Scientist: How does an antibody grip a patch where greasy side chains and exposed backbone sit among charged groups that are costly to take out of water?

Colleague: It has to cover the former and offer partners to the latter. Here the patch belongs to UPF0235 protein KKY_3248 from Devosiaceae. All structures and binding effects are model predictions, and experiments might disagree.

Scientist: The target sequence is: MTGPTFYTLLADGARVGLRVTPNADANRIEGARIRADGACLLAVRVCAPPDKGAANTAVIALLAKALSLPKSALTLASGQTSRTKVILVRGEPGPLFSALESLAAR

The starting antibody Fv, numbered sequentially along each chain, is: VH: EVQLVQSGAEVKKPGESLKISCKGSGYTVTNNGIGWVRQMPGKGLEWMGFINLDNSYTNYAPSFQGQVTISADKSISTAYLQWSSLKASDTAMYYCARILGFYRDDKGFSWGQGTLVTVSS VL: DIQMTQSPSSLSASVGDRVTITCRASQSIYNFLAWYQQKPGKAPKLLIYAANRLLSGVPSRFSGSGSGTDFTLTISSLQPEDFATYYCQQLFTYPRTFGQGTKVEIK

What does heavy G101V do?

Colleague: It is expected to help, and becomes the incumbent. The glycine in CDR-H3 has no steady contact, whereas valine rests against target L9, L10 and A11. Covering that nonpolar stretch probably outweighs the loss of heavy N31's hydrogen bond to the target's A11 backbone.

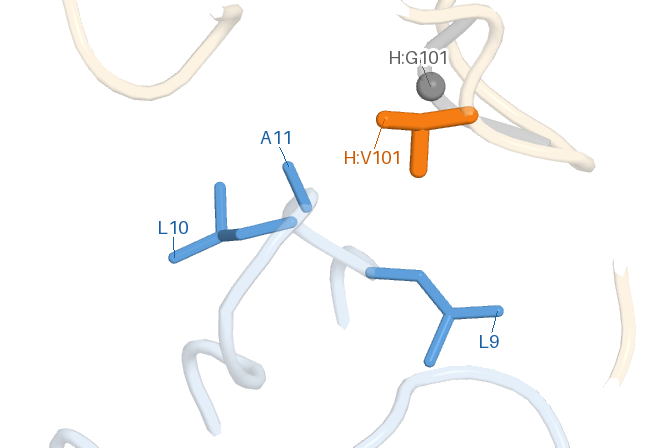
Heavy G101V beside target L9, L10 and A11, with the old side chain gray, the new orange and the target blue. Dashes in these pictures mark polar contacts in a single prediction; the text counts only contacts that most of the models share.

Scientist: What about heavy Y103P with light F32L and F92D?

Colleague: That scores far below the incumbent. The original aromatics together cover target M1, L9, G94, P95 and F97. The variant cannot be placed reliably, so losing that cover is only a plausible cause.

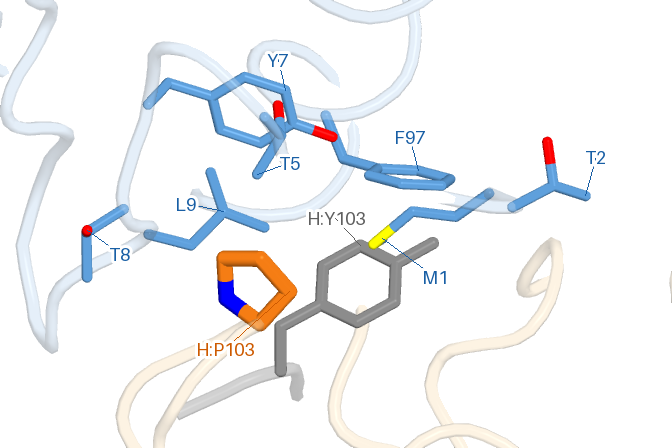
Heavy Y103P near target M1, L9 and F97.

Scientist: And heavy R104L alone?

Colleague: It is expected to hurt badly. This CDR-H3 arginine only grazes target L9, and the leucine variant has no trustworthy pose. The contacts don't explain the drop, though arginine might support the loop's shape.

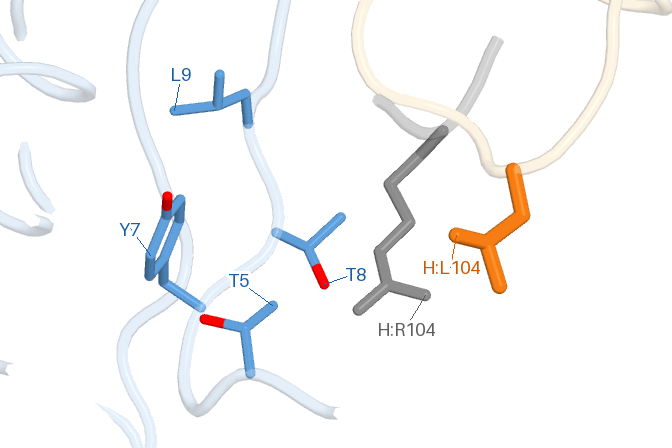
Heavy R104L laid onto the earlier pose, near target Y7, T8 and L9.

Scientist: How do heavy N31D, G33Y and I99V fare?

Colleague: The modelled interface improves, and all three carry forward. In CDR-H1, tyrosine adds what glycine lacked, lying against target A11 and D12 and hydrogen bonding to D12. Heavy V99 keeps isoleucine's contact with A11, while position 31 stays unengaged. Heavy F50 loses A11, and heavy N55 its bond to D12. The tyrosine is the likeliest contributor, but it isn't tested alone.

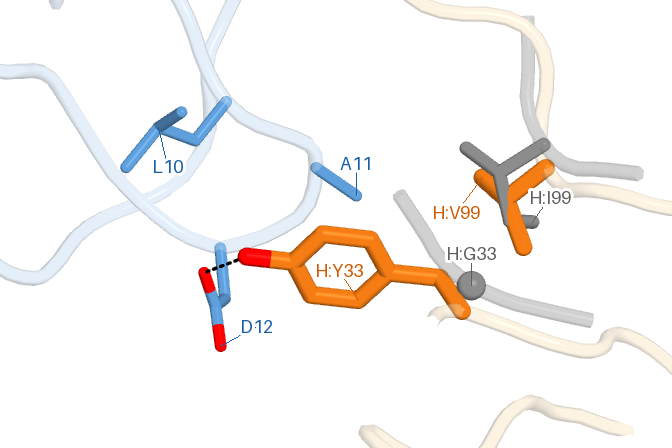
Heavy G33Y and I99V beside target L10, A11 and D12.

Scientist: Suppose we take heavy Y33H and Y103L with light Y30G.

Colleague: That scores about level, so the incumbent stays. Histidine, another ring that can donate a hydrogen bond, preserves the contacts with target A11 and D12, and leucine still meets target F97. Glycine gives up light Y30's hold on target F97 and S98, perhaps offset by light F32 and Y94 reaching target P93.

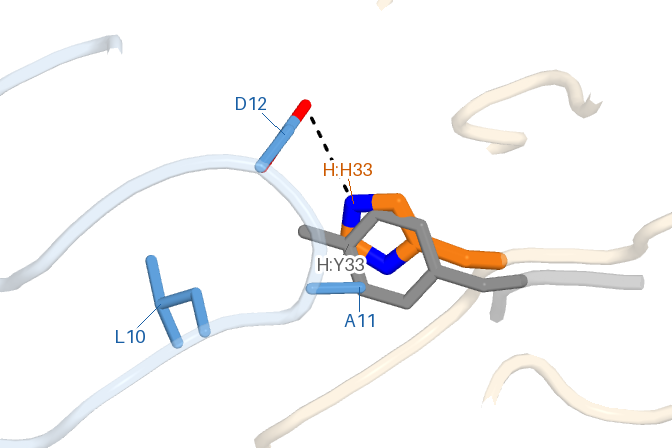
Heavy Y33H beside target L10, A11 and D12.

Scientist: What happens with light F32Y, L91I and Y94F?

Colleague: The result is expected to be a much weaker binder. In the incumbent, light F32 covers target L9, G94 and F97, light L91 brushes P93, and light Y94 hydrogen bonds to A11 and E92. These swaps look mild, but no dependable pose emerges to show which matters.

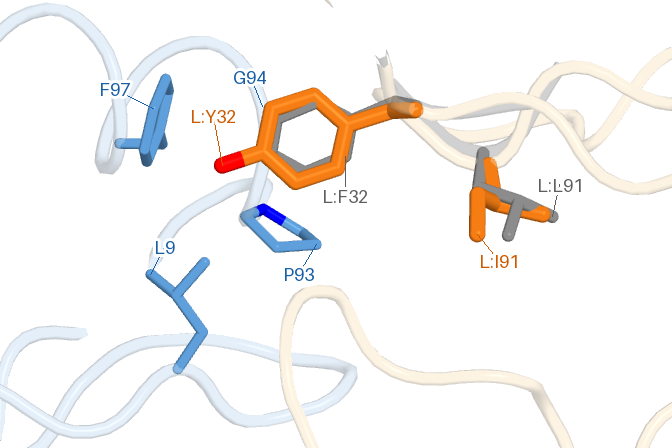
Light F32Y and L91I laid onto the earlier pose, near target L9, P93, G94 and F97.

Scientist: What does heavy Y103M give?

Colleague: Essentially no predicted change. Tyrosine leans on target F97, while methionine merely skims target M1, suggesting that the ring's contact is dispensable.

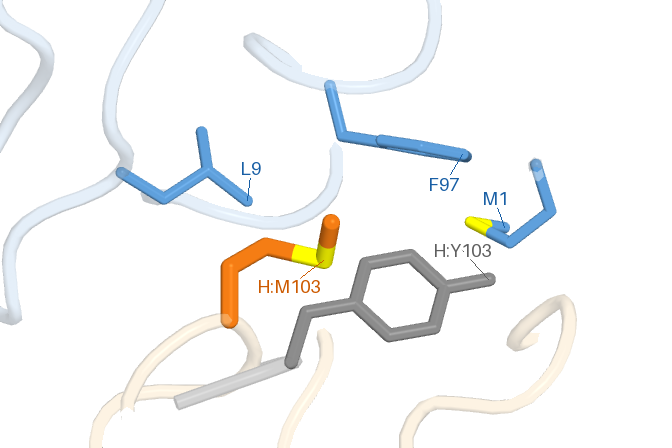
Heavy Y103M near target M1, L9 and F97.

Scientist: And light F92T?

Colleague: The modelled interface deteriorates sharply. This CDR-L3 position keeps its backbone hydrogen bond to target G94, but threonine no longer reaches P95. A broad ring seems to suit this flat glycine-proline surface at the start of a helix.

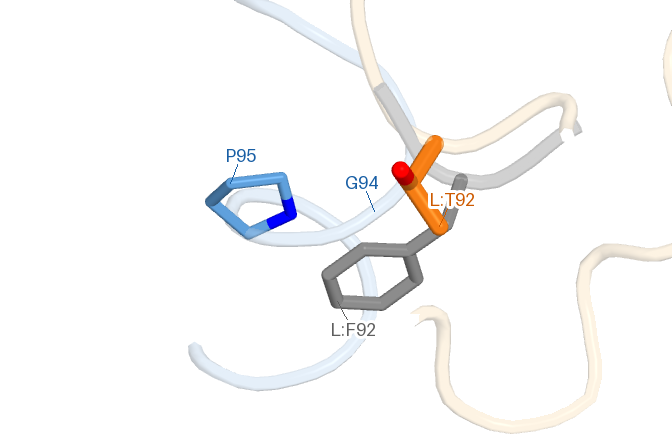
Light F92T against target G94 and P95.

Scientist: How about heavy Y57N with light Y30H and F92G?

Colleague: It scores below the incumbent. Asparagine loses heavy Y57's contact with target D12, and glycine keeps only the backbone bond to target G94, leaving P95 uncovered. Histidine retains target F97 and the bond to S98. Lost ring packing could explain the decline, though new contacts, including light R96 bonding to the target's A11 backbone, may soften it.

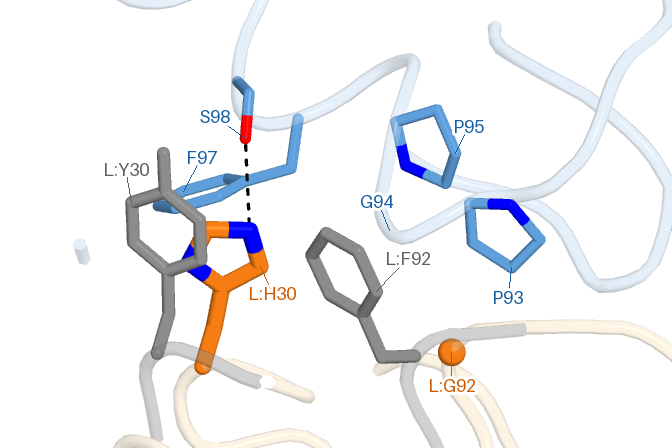
Light F92G and Y30H near target G94, P95, F97 and S98.

Scientist: What comes of light F32L, T93M and Y94R?

Colleague: They are expected to hurt considerably. Leucine keeps target F97 but loses L9 and G94, while methionine touches E92 and P95 as threonine did. Arginine trades tyrosine's bond to target A11 for a salt bridge with E92, and heavy N52 loses its bond to target D12. The charge pair apparently cannot cover these losses.

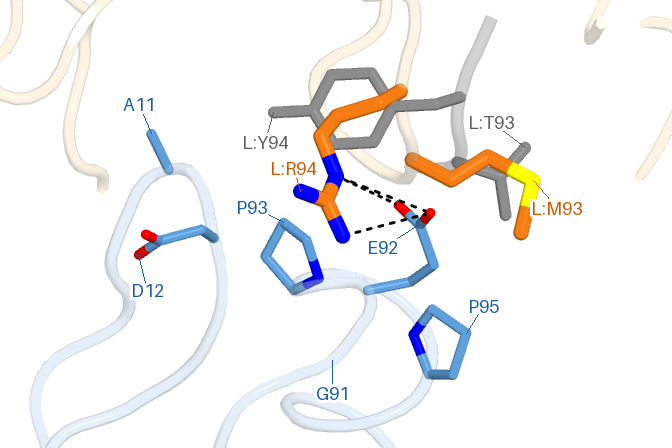
Light Y94R and T93M near target A11, D12, E92 and P95.

Scientist: And heavy V101L and Y103I with light Y94T?

Colleague: The prediction hardly moves, so none is kept. Leucine covers target L10 and A11 as valine does, and isoleucine lets go of F97. Threonine drops tyrosine's bond to target A11 but adds one to E92, so a small hydroxyl residue looks acceptable there.

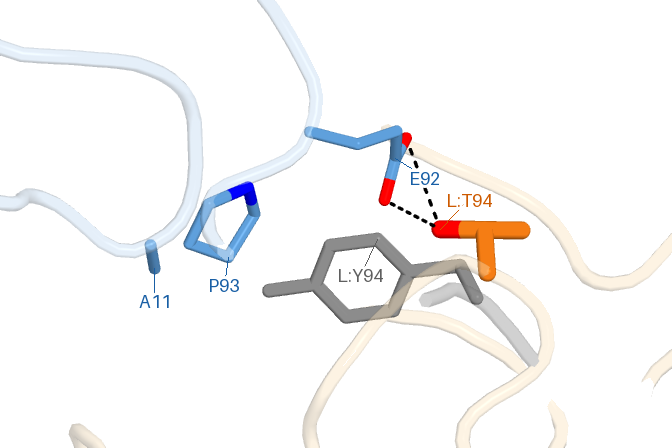
Light Y94T near target A11, E92 and P93.

Scientist: What about heavy N55D with light F92Y and Y94S?

Colleague: This is expected to be a stronger binder, and becomes the incumbent. In CDR-H2, aspartate replaces an unengaged asparagine and forms a salt bridge with target R90, despite sitting near the like-charged D12. Tyrosine preserves phenylalanine's contacts with target G94 and P95 and adds a hydrogen bond to S98. Serine and neighbouring light T93 gain bonds to target E92, while light R96 takes over the bond to A11. The gain belongs to the set as a whole.

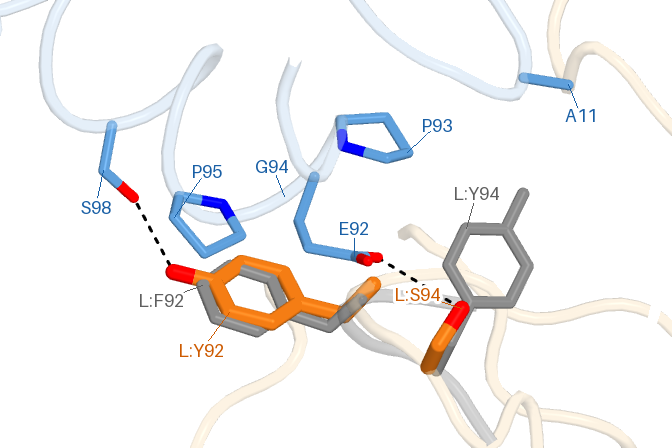
Light F92Y and Y94S near target E92, G94, P95 and S98.

Scientist: What does heavy Y103M do on this background?

Colleague: It is predicted to be neutral. Tyrosine has no steady partner here, and methionine's new contact with target M1 brings no evident benefit.

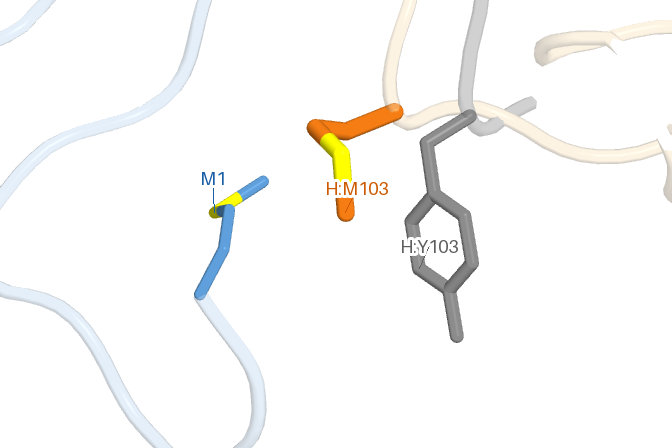
Heavy Y103M beside target M1.

Scientist: And heavy N32Y and Y103M with light L91F?

Colleague: That round scores about even. Heavy position 32 stays off the target, methionine meets target M1, and phenylalanine, like leucine, only brushes P93. Heavy F102 gains target F97, but light R96 loses its links to A11 and E92, which may balance out.

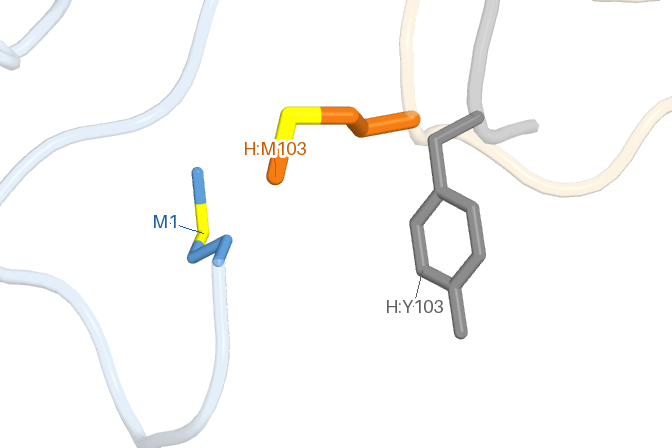
Heavy Y103M next to target M1.

Scientist: How do heavy Y57K, light F32S and light S94R compare?

Colleague: They score far below the incumbent. Lysine replaces a ring lying against target D12 and R90 with a positive charge near R90. Serine abandons light F32's contacts with target L9, P93, G94 and F97. Arginine forms a salt bridge with target E92, but repulsion and lost packing probably dominate.

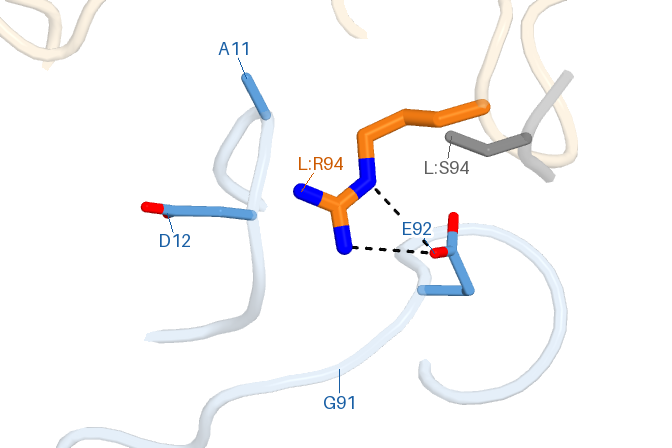
Light S94R near target A11, D12 and E92.

Scientist: What about heavy K107S with light L55Q and T93S?

Colleague: The modelled interface is about as good as before. The first two positions have no steady target contact either way. Serine still touches target E92 but loses threonine's hydrogen bond, apparently at little cost.

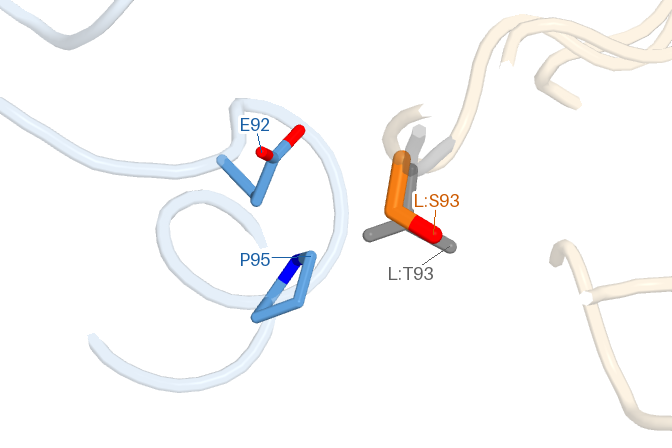
Light T93S near target E92 and P95.

Scientist: And heavy K107S by itself?

Colleague: It is expected to make no real difference. Neither side chain engages the target from this part of CDR-H3, and the incumbent stays.

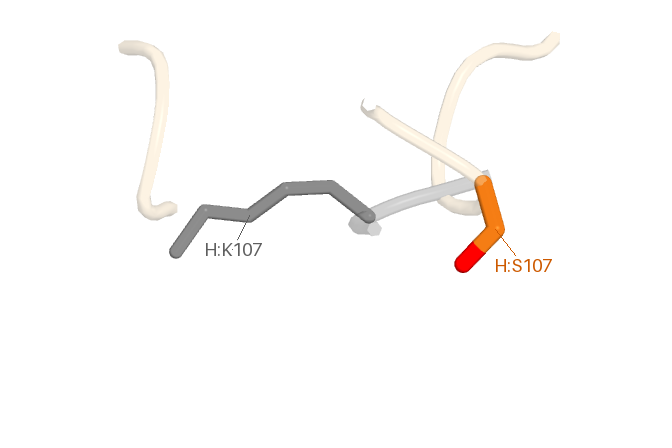
Heavy K107S, with the old binder laid onto the new pose and no target residue close enough to draw.

Scientist: Which design comes out best?

Colleague: The one carrying heavy N31D, G33Y, N55D, I99V and G101V with light F92Y and Y94S. It scores far above the start, with a confidently predicted interface.

Its sequence is: VH: EVQLVQSGAEVKKPGESLKISCKGSGYTVTDNYIGWVRQMPGKGLEWMGFINLDDSYTNYAPSFQGQVTISADKSISTAYLQWSSLKASDTAMYYCARVLVFYRDDKGFSWGQGTLVTVSS VL: DIQMTQSPSSLSASVGDRVTITCRASQSIYNFLAWYQQKPGKAPKLLIYAANRLLSGVPSRFSGSGSGTDFTLTISSLQPEDFATYYCQQLYTSPRTFGQGTKVEIK

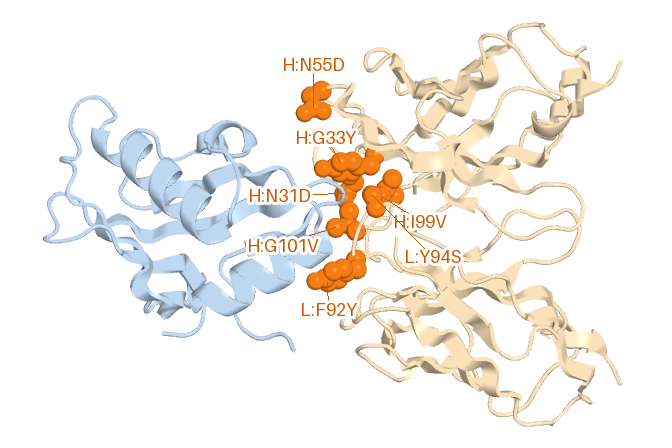
The final complex, with the target pale blue, the binder pale orange and side chains that differ from the start as orange spheres.

Scientist: So what does this target want?

Colleague: The predictions favor rings over its nonpolar surface: light F32 across target L9, P93, G94 and F97, and an aromatic at light 92 over G94 and P95. Near target A11 they favor aliphatic residues at heavy 99 and 101, although 101 has no steady contact in the final model.

The charges suit polar partners: heavy Y33 and N52 for target D12, heavy D55 and Y57 for R90, and light R96 with small hydroxyl residues at light 93 and 94 for E92. Heavy 107 and 103 look tolerant, though proline at 103 is doubtful.

The clearest things to avoid are shrinking light 92 and swapping heavy R104 for leucine. Replacing light F32, or putting lysine at heavy 57 or arginine at light 94, also looks risky, though these appear only in combinations. A new salt bridge is not predicted to rescue a design that gives up its aromatic packing.